The binder covers a surface of a DUF3168 domain-containing protein, from an unclassified Thermoanaerobacterium, where several strands lie alongside loops. Both contribute a mixture of polar, charged and hydrophobic side chains.

Target sequence: MSNIYELIYNTLISLGYPVREQGTFGNTEMLPETFITYQIINETNDTHYDNKIASTTTRVQLVLYSKKPAIKQSADQLFRSVMLPAGFLRVSGRDLPFNQDTGHYGYTSDYIFYKEE

The starting design was a 69-residue minibinder: QLEKELEELKRKAIYFFFNYQQLKNLADAFDDGDGPEVAAIYARKAERFYNQGKYYKREIKRLEALIKQ

This is the structural model for those sequences.
């Protein structure tokens, strides 16, 4: 099985938009019209009686940015369509304020992934 | 020459304001969770990015005025 970063990326890229880990855009880089970012927020472990890891829960924050409001309005449905079948569970979602400097609408949503070891 | 400098400043302003929004969204996620001290760190970092973006916006305004002359 690929690591959790590869799983998140491969799941999101199937939507057909550029996908980047948060913070990886350069200061001379143009932002796409529509794109998705992800950031692992938290990773927690449960342990067995022998102090070996029994399970891992990963929480990931997703954001869809788009200059087109209709795409942003569909963002939750788009995320659910790929994340839920991939084994993620939705925890939260909300609109971001319109970014007047970049011209993007935004929708952010957190998902969790539970893995038994 | 001035137009090239103006474009570069616009790209820098975009970079800092975009990162400001991302850092703020990240801070909000920790504040919702169990890490208010971590949230504060990201919020302070976001504020520094915001201030840098404002600096570049002022420089853009000055350069646009020069181009009009």
């Amino acid at each position: 099985m690929s690591n959790i970063y590869e799983l998140i990326y491969n799941t999101l890229i199937s939507l057909g938009y550029p996908v980047r880990e948060q913070g990886t855009f350069g200061n001379t880089e143009m932002l796409p019209e529509t794109f998705i970012t992800y950031q692992i927020i938290n990773e927690t472990n449960d342990t067995h009686y022998d102090n070996k890891i029994a399970s891992t829960t990963t929480r990931v924050q997703l954001v869809l940015y788009s200059k087109k409001p209709a795409i942003k309005q569909s963002a939750d449905q788009l995320f659910r369509s790929v994340m839920l079948p991939a084994g993620f569970l939705r925890v939260s979602g909300r609109d971001l304020p319109f970014n007047q400097d970049t011209g993007h609408y935004g929708y952010t949503s957190d998902y969790i992934f539970y893995k038994e070891e | 020459q001035l137009e090239k400098e103006l474009e570069e400043l616009k790209r820098k302003a975009i970079y800092f304001f975009f990162n400001y929004q991302q850092l703020k969204n990240l801070a909000d996620a920790f504040d919702d969770g169990d890490g208010p001290e971590v949230a504060a760190i990201y919020a302070r970092k976001a504020e520094r990015f915001y201030n840098q973006g404002k600096y570049y916006k002022r420089e853009i305004k000055r350069l646009e005025a020069l181009i009009k002359q």

Every gain, loss or lack of effect described here, like every structure, was estimated by computation rather than measured. Each candidate was made from the best design up to that point, called the template.

## Candidate 1: positions 15 and 30

Y15->T with F30->V was predicted to weaken binding. Both changes replaced aromatic rings in the binder's first helix with small, branched side chains. Neither design could be placed reliably on the target, so contacts could not explain the result. The starting design remained the template.

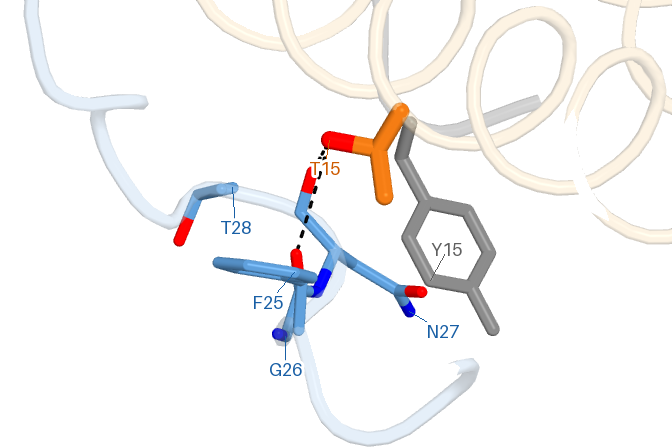
Y15->T near target F25, G26, N27 and T28, with the old side chain in gray, the new one in orange and target residues in blue. The close-ups each come from a single predicted structure, whose polar contacts are dashed; the text counts only contacts that most of the models share.

## Candidate 2: positions 11 and 18

R11->I and F18->G together underperformed in silico and were dropped. Glycine tends to destabilize helices, which may have mattered, but there was again no trustworthy binding arrangement to interpret.

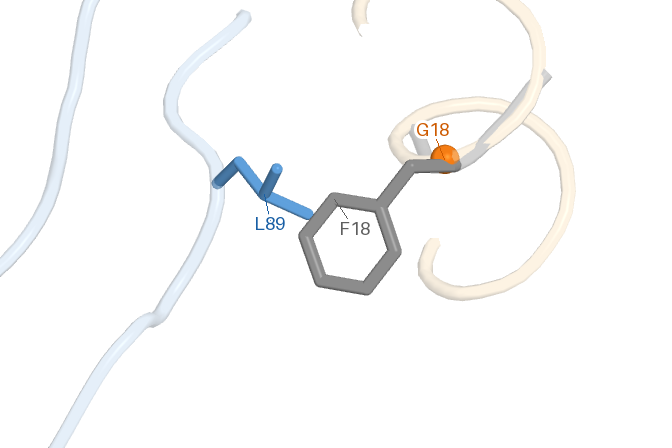
F18->G with target L89, the old binder superimposed on the new pose.

## Candidate 3: position 26

L26->T was predicted to strengthen binding. The binder now had a well-defined place on the target, with its T26 hydrogen bonding to target Q22, Q39 and Q61. Threonine's hydroxyl probably suited this cluster of glutamine amides, to which a leucine side chain can offer no hydrogen bond. This became the template.

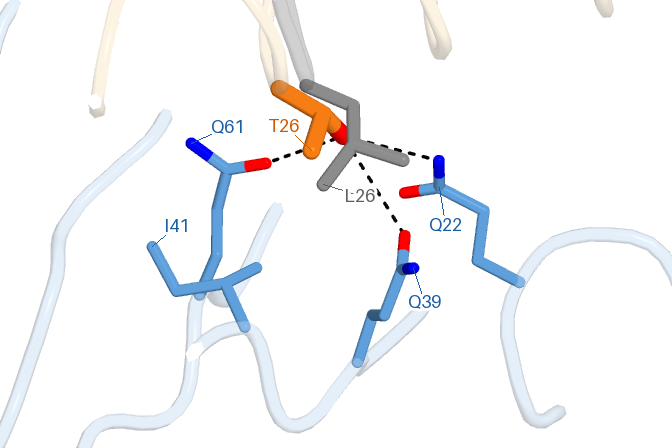
L26->T among target Q22, Q39, I41 and Q61.

## Candidate 4: positions 11 and 13

With R11->L and A13->K, the design came out ahead in the prediction. Binder L11 rested against target T28, as the arginine had. Binder A13 had lacked a steady partner, whereas K13 formed a salt bridge with target D101, taking over from binder K57. Binder K12 also settled against target T28. Either change could have been responsible, and both were kept.

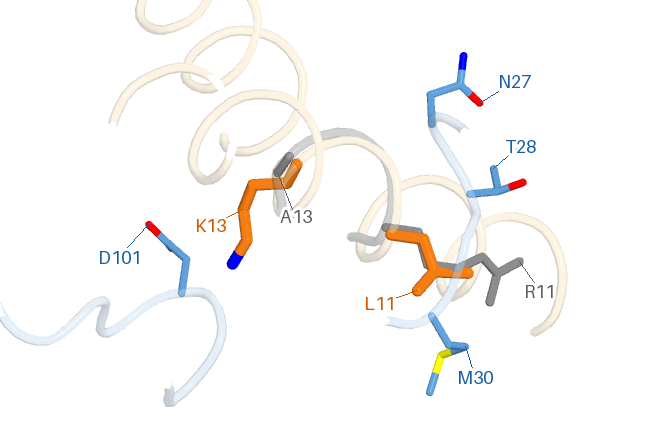
R11->L and A13->K with target N27, T28, M30 and D101.

## Candidate 5: positions 18 and 28

The candidate carrying F18->I and D28->A was predicted to bind worse. Binder F18 had nestled among target F25, L31, F35, Y65 and T102, and isoleucine no longer reached the two phenylalanines. Binder A28 only grazed target R94, with which the aspartate had made a salt bridge. Either loss could explain the decline, and neither change was retained.

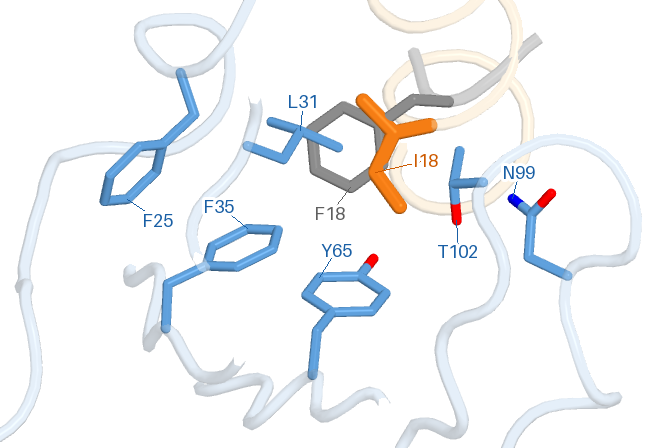
F18->I among target F25, L31, F35, Y65, N99 and T102.

## Candidate 6: position 22

Q22->G in the binder was predicted to boost binding. The glutamine had lain against target Q22 and Y65 and hydrogen bonded to target T37 and Y65, whereas glycine made only glancing contact. Its neighbors gained partners, however: binder I14 met target L31, binder Q21 met target L96, and binder N19 hydrogen bonded to target Q22. Removing the side chain may have let the helix seat better, despite the loss of the binder's K13 salt bridge and one T26 hydrogen bond. The glycine was carried forward.

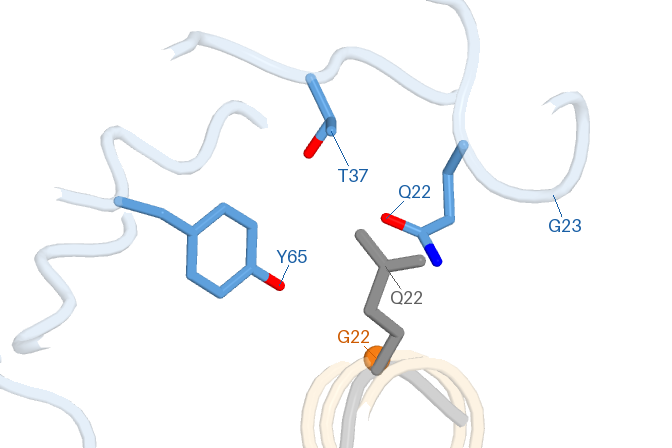
Binder Q22->G facing target Q22, G23, T37 and Y65.

## Candidate 7: positions 23 and 30

L23->F combined with F30->N came out behind in the prediction. Binder F23 reached target Q22 and G23, where leucine had made no lasting contact. Binder N30 still lay on target I41, but a polar amide is probably a poorer partner than a phenyl ring for that hydrophobic side chain. Binder K12, I14 and F17 each lost a contact as well. The template was unchanged.

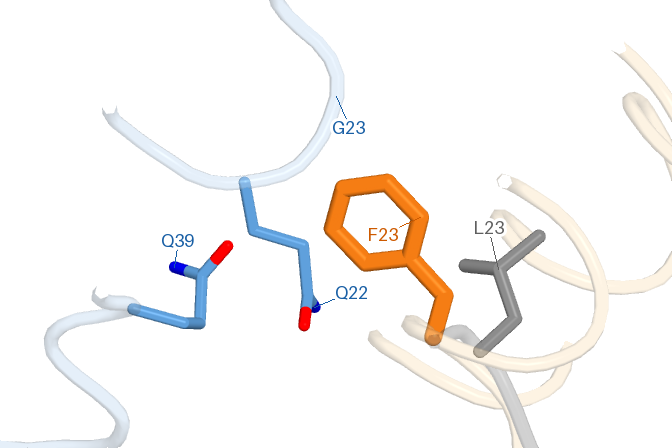
L23->F beside target Q22, G23 and Q39.

## Candidate 8: positions 23 and 38

L23->F combined with V38->R outperformed the template in silico. Binder F23 again leaned on target Q22 and G23. In the second helix, R38 brushed target I41 and N42, which valine had not engaged. Binder T26 traded its hydrogen bond to target Q39 for one to target Q22 and a backbone bond to target Q61, and the binder's K13 salt bridge returned. Both changes were kept. The contrast with candidate 7 suggested that F30->N had been the liability there, although L23->F was never tested alone.

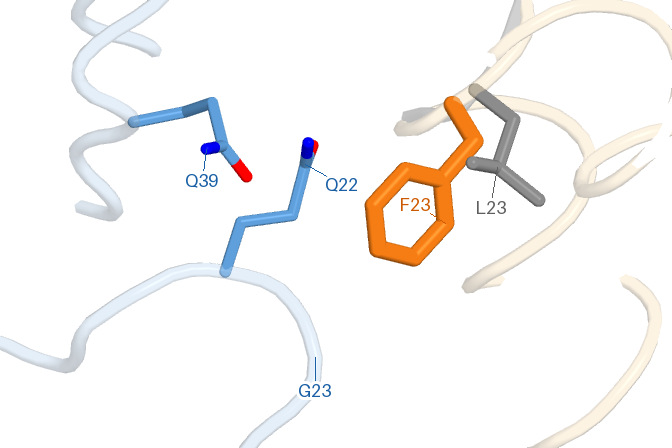
L23->F with target Q22, G23 and Q39 alongside.

## Candidate 9: positions 12 and 14

K12->N and I14->K were jointly predicted to diminish binding. Binder K12 had stretched along target N27 and T28, while the shorter asparagine only hydrogen bonded to N27. Binder L11 also lost target T28. Binder K14 made fuller contact with target D101 and T102 than isoleucine had, but no longer skimmed target L31. Thinner coverage of the T28 loop may have contributed, and the pair was discarded.

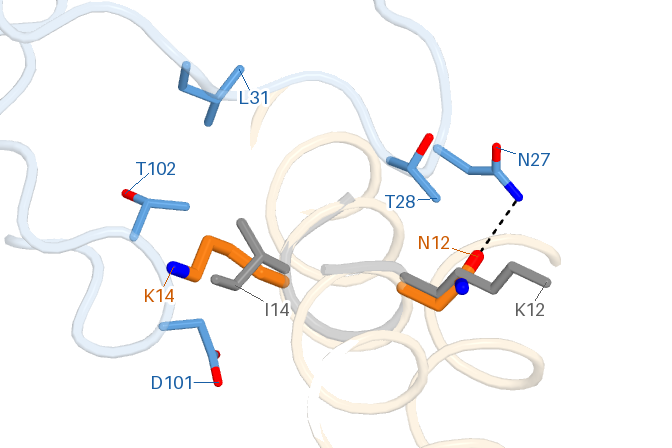
I14->K and K12->N with target N27, T28, L31, D101 and T102.

## Candidate 10: positions 9 and 32

After L9->A and D32->E, the design was predicted to bind better. Neither binder position, one in the first helix and one in a loop, touched the target consistently before or after, so the contacts left the gain unexplained. Both changes entered the template.

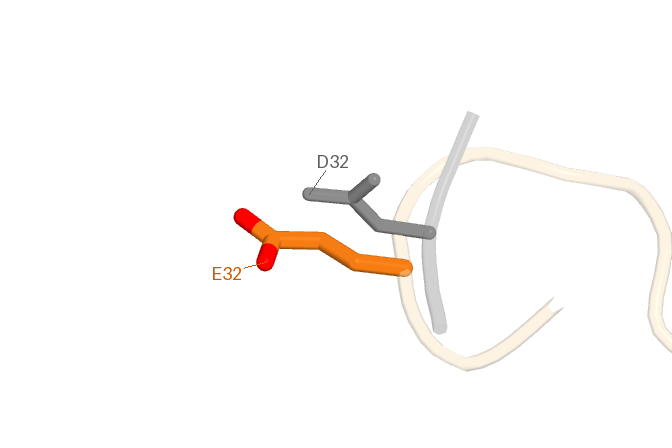
D32->E, with no target residue near enough to show.

## Candidate 11: position 18

On its own, F18->I was predicted to weaken binding greatly. Isoleucine kept target L31, F35 and Y65 and added T102, but lost F25. Binder K12 also came off target N27 and T28, and binder K13 lost its salt bridge to target D101. New contacts from binder I14 and N19 did not compensate. This largely aromatic patch seemed to need the reach and flat face of a ring, and F18 stayed.

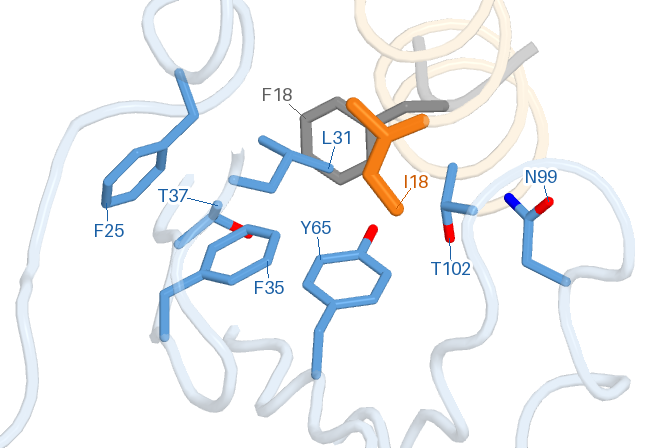
F18->I surrounded by target F25, L31, F35, Y65 and T102.

## Candidate 12: position 8

E8->L came out far behind in the prediction and was rejected. Binder E8 had made only marginal contact with target T28, yet with leucine the binder could no longer be positioned with confidence. So faint a contact did not explain so large an effect, though the glutamate's charge or polarity may have mattered.

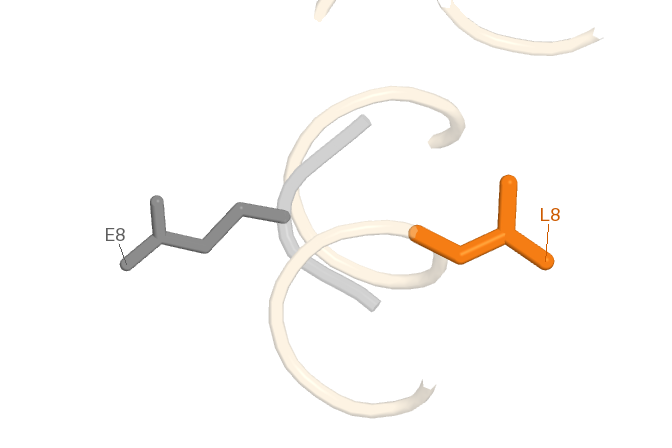
E8->L with the variant superimposed on the earlier design's pose and no target residue close enough to draw.

## Candidate 13: positions 14 and 22

I14->N plus G22->I was predicted to bind much worse. In the template, binder I14 lay against target T102, and binder G22 sat at the edge of contact with target Q22, Q61 and Y65. The candidate had no dependable binding arrangement. A branched side chain at 22 may have crowded the target, but its effect could not be separated from that of the polar residue at 14. Neither change was kept.

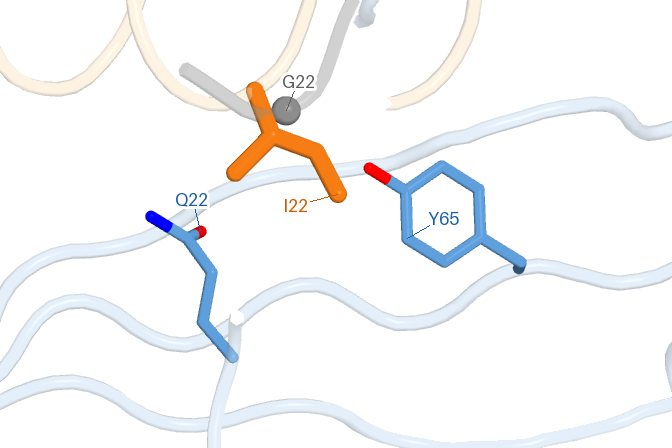
G22->I opposite target Q22 and Y65.

## Candidate 14: positions 18 and 33

Pairing F18->I with G33->L gave a design that underperformed in silico. Binder I18 again missed target F25. In the binder's loop, L33 gained a contact with target R59 that glycine had lacked, but the binder lost its K13 salt bridge and the hydrogen bond from R38 to target N42. The decline was milder than with F18->I alone, so the leucine may have partly compensated. The template stood.

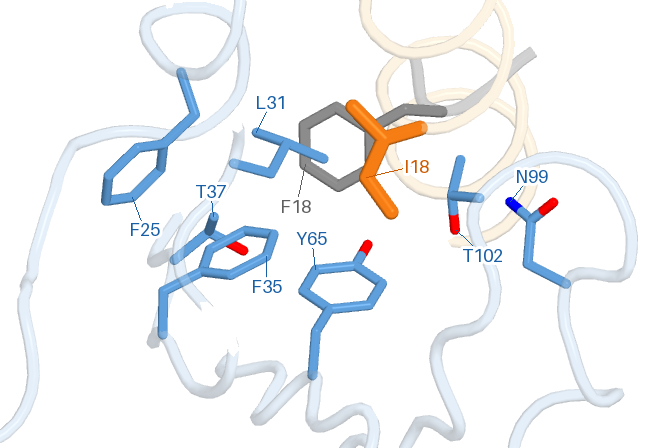
F18->I with nearby target F25, L31, F35, Y65 and T102.

## Candidate 15: position 14

I14->D was predicted to diminish binding. Aspartate touched target T102 just as isoleucine had, but it placed a negative charge near target D101. The salt bridge to D101 passed from binder K13 to K57, and binder Q21 lost its packing against target N99. Charge repulsion or the loss of nonpolar surface could account for this, and I14 was retained.

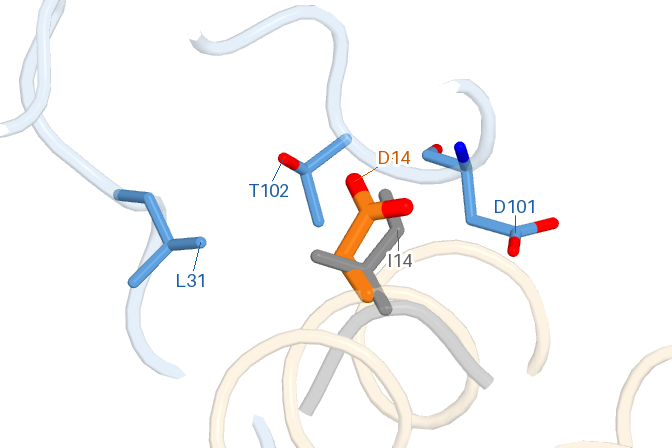
I14->D near target L31, D101 and T102.

## Candidate 16: position 21

Q21->T fell far behind the template in the prediction. Binder Q21 had lain against target L96 and N99, hydrogen bonding to N99 and to the backbone of target P97. Threonine kept only a faint contact with N99. Although also polar, it was presumably too short to span the gap to this loop, and it was not adopted.

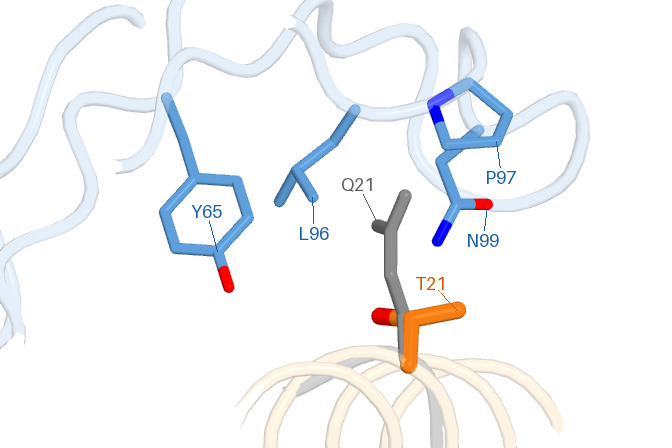
Q21->T with target Y65, L96, P97 and N99.

## Candidate 17: positions 18 and 30

F18->I together with F30->N was predicted to weaken binding sharply. Binder position 18 once more lost target F25, which binder Y15 now touched, and binder N30 scarcely reached target I41. The backbone hydrogen bond from binder N25 to target Q61 also disappeared. Removing both rings probably loosened the helix at two separate points, though F18->I alone had already caused a large drop. Both changes were set aside.

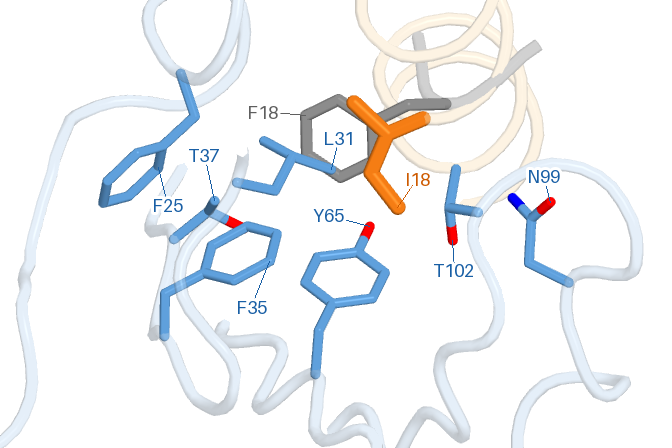
F18->I against target F25, L31, F35, Y65 and T102.

## The final design

The best design was candidate 10, which was predicted to bind far better than the start and had a confidently modelled interface. It carried L9->A, R11->L, A13->K, Q22->G, L23->F, L26->T, D32->E and V38->R.

Final sequence: QLEKELEEAKLKKIYFFFNYQGFKNTADAFDEGDGPERAAIYARKAERFYNQGKYYKREIKRLEALIKQ

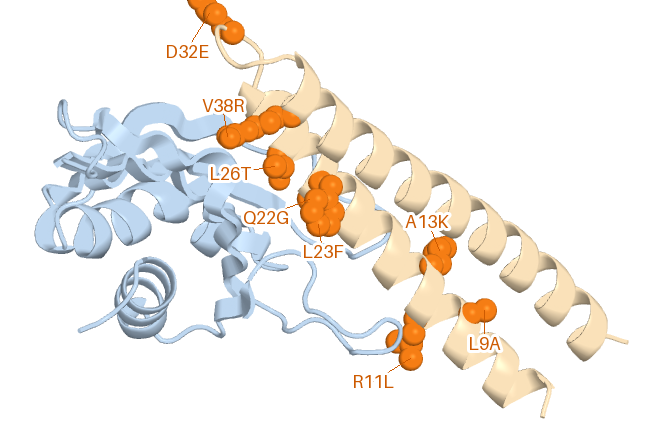
The whole final complex, with the target in pale blue, the binder in pale orange and side chains that differ from the start as orange spheres.

## What this target wants from a binder

The predictions favored one helix carrying nearly the whole interface, with hydrophobic contacts on either side of a polar center. The clearest preferences came from single changes in the binder: phenylalanine at 18 for target F25, L31, F35 and Y65; a long amide at 21 for target L96, P97 and N99; a small hydroxyl-bearing residue at 26 for target Q22 and Q61; and glycine at 22, where space appeared tight. Binder N25, never varied, added modelled hydrogen bonds to target Q61, R94 and T108.

With less certainty, because most were changed in pairs, the predictions favored binder rings at 23 and 30 against target G23 and I41 respectively, a nonpolar residue at 14 beside target T102, lysine at 12 along target N27 and T28, lysine at 13 opposite target D101, and arginine at 38 near target N42.

They disfavored shrinking binder F18 or Q21, placing an acid at 14, and replacing E8 with leucine. Bulk at 22 and a small polar residue at 30 also looked best avoided. Extra contacts elsewhere never restored predicted binding once the ring at 18 was gone.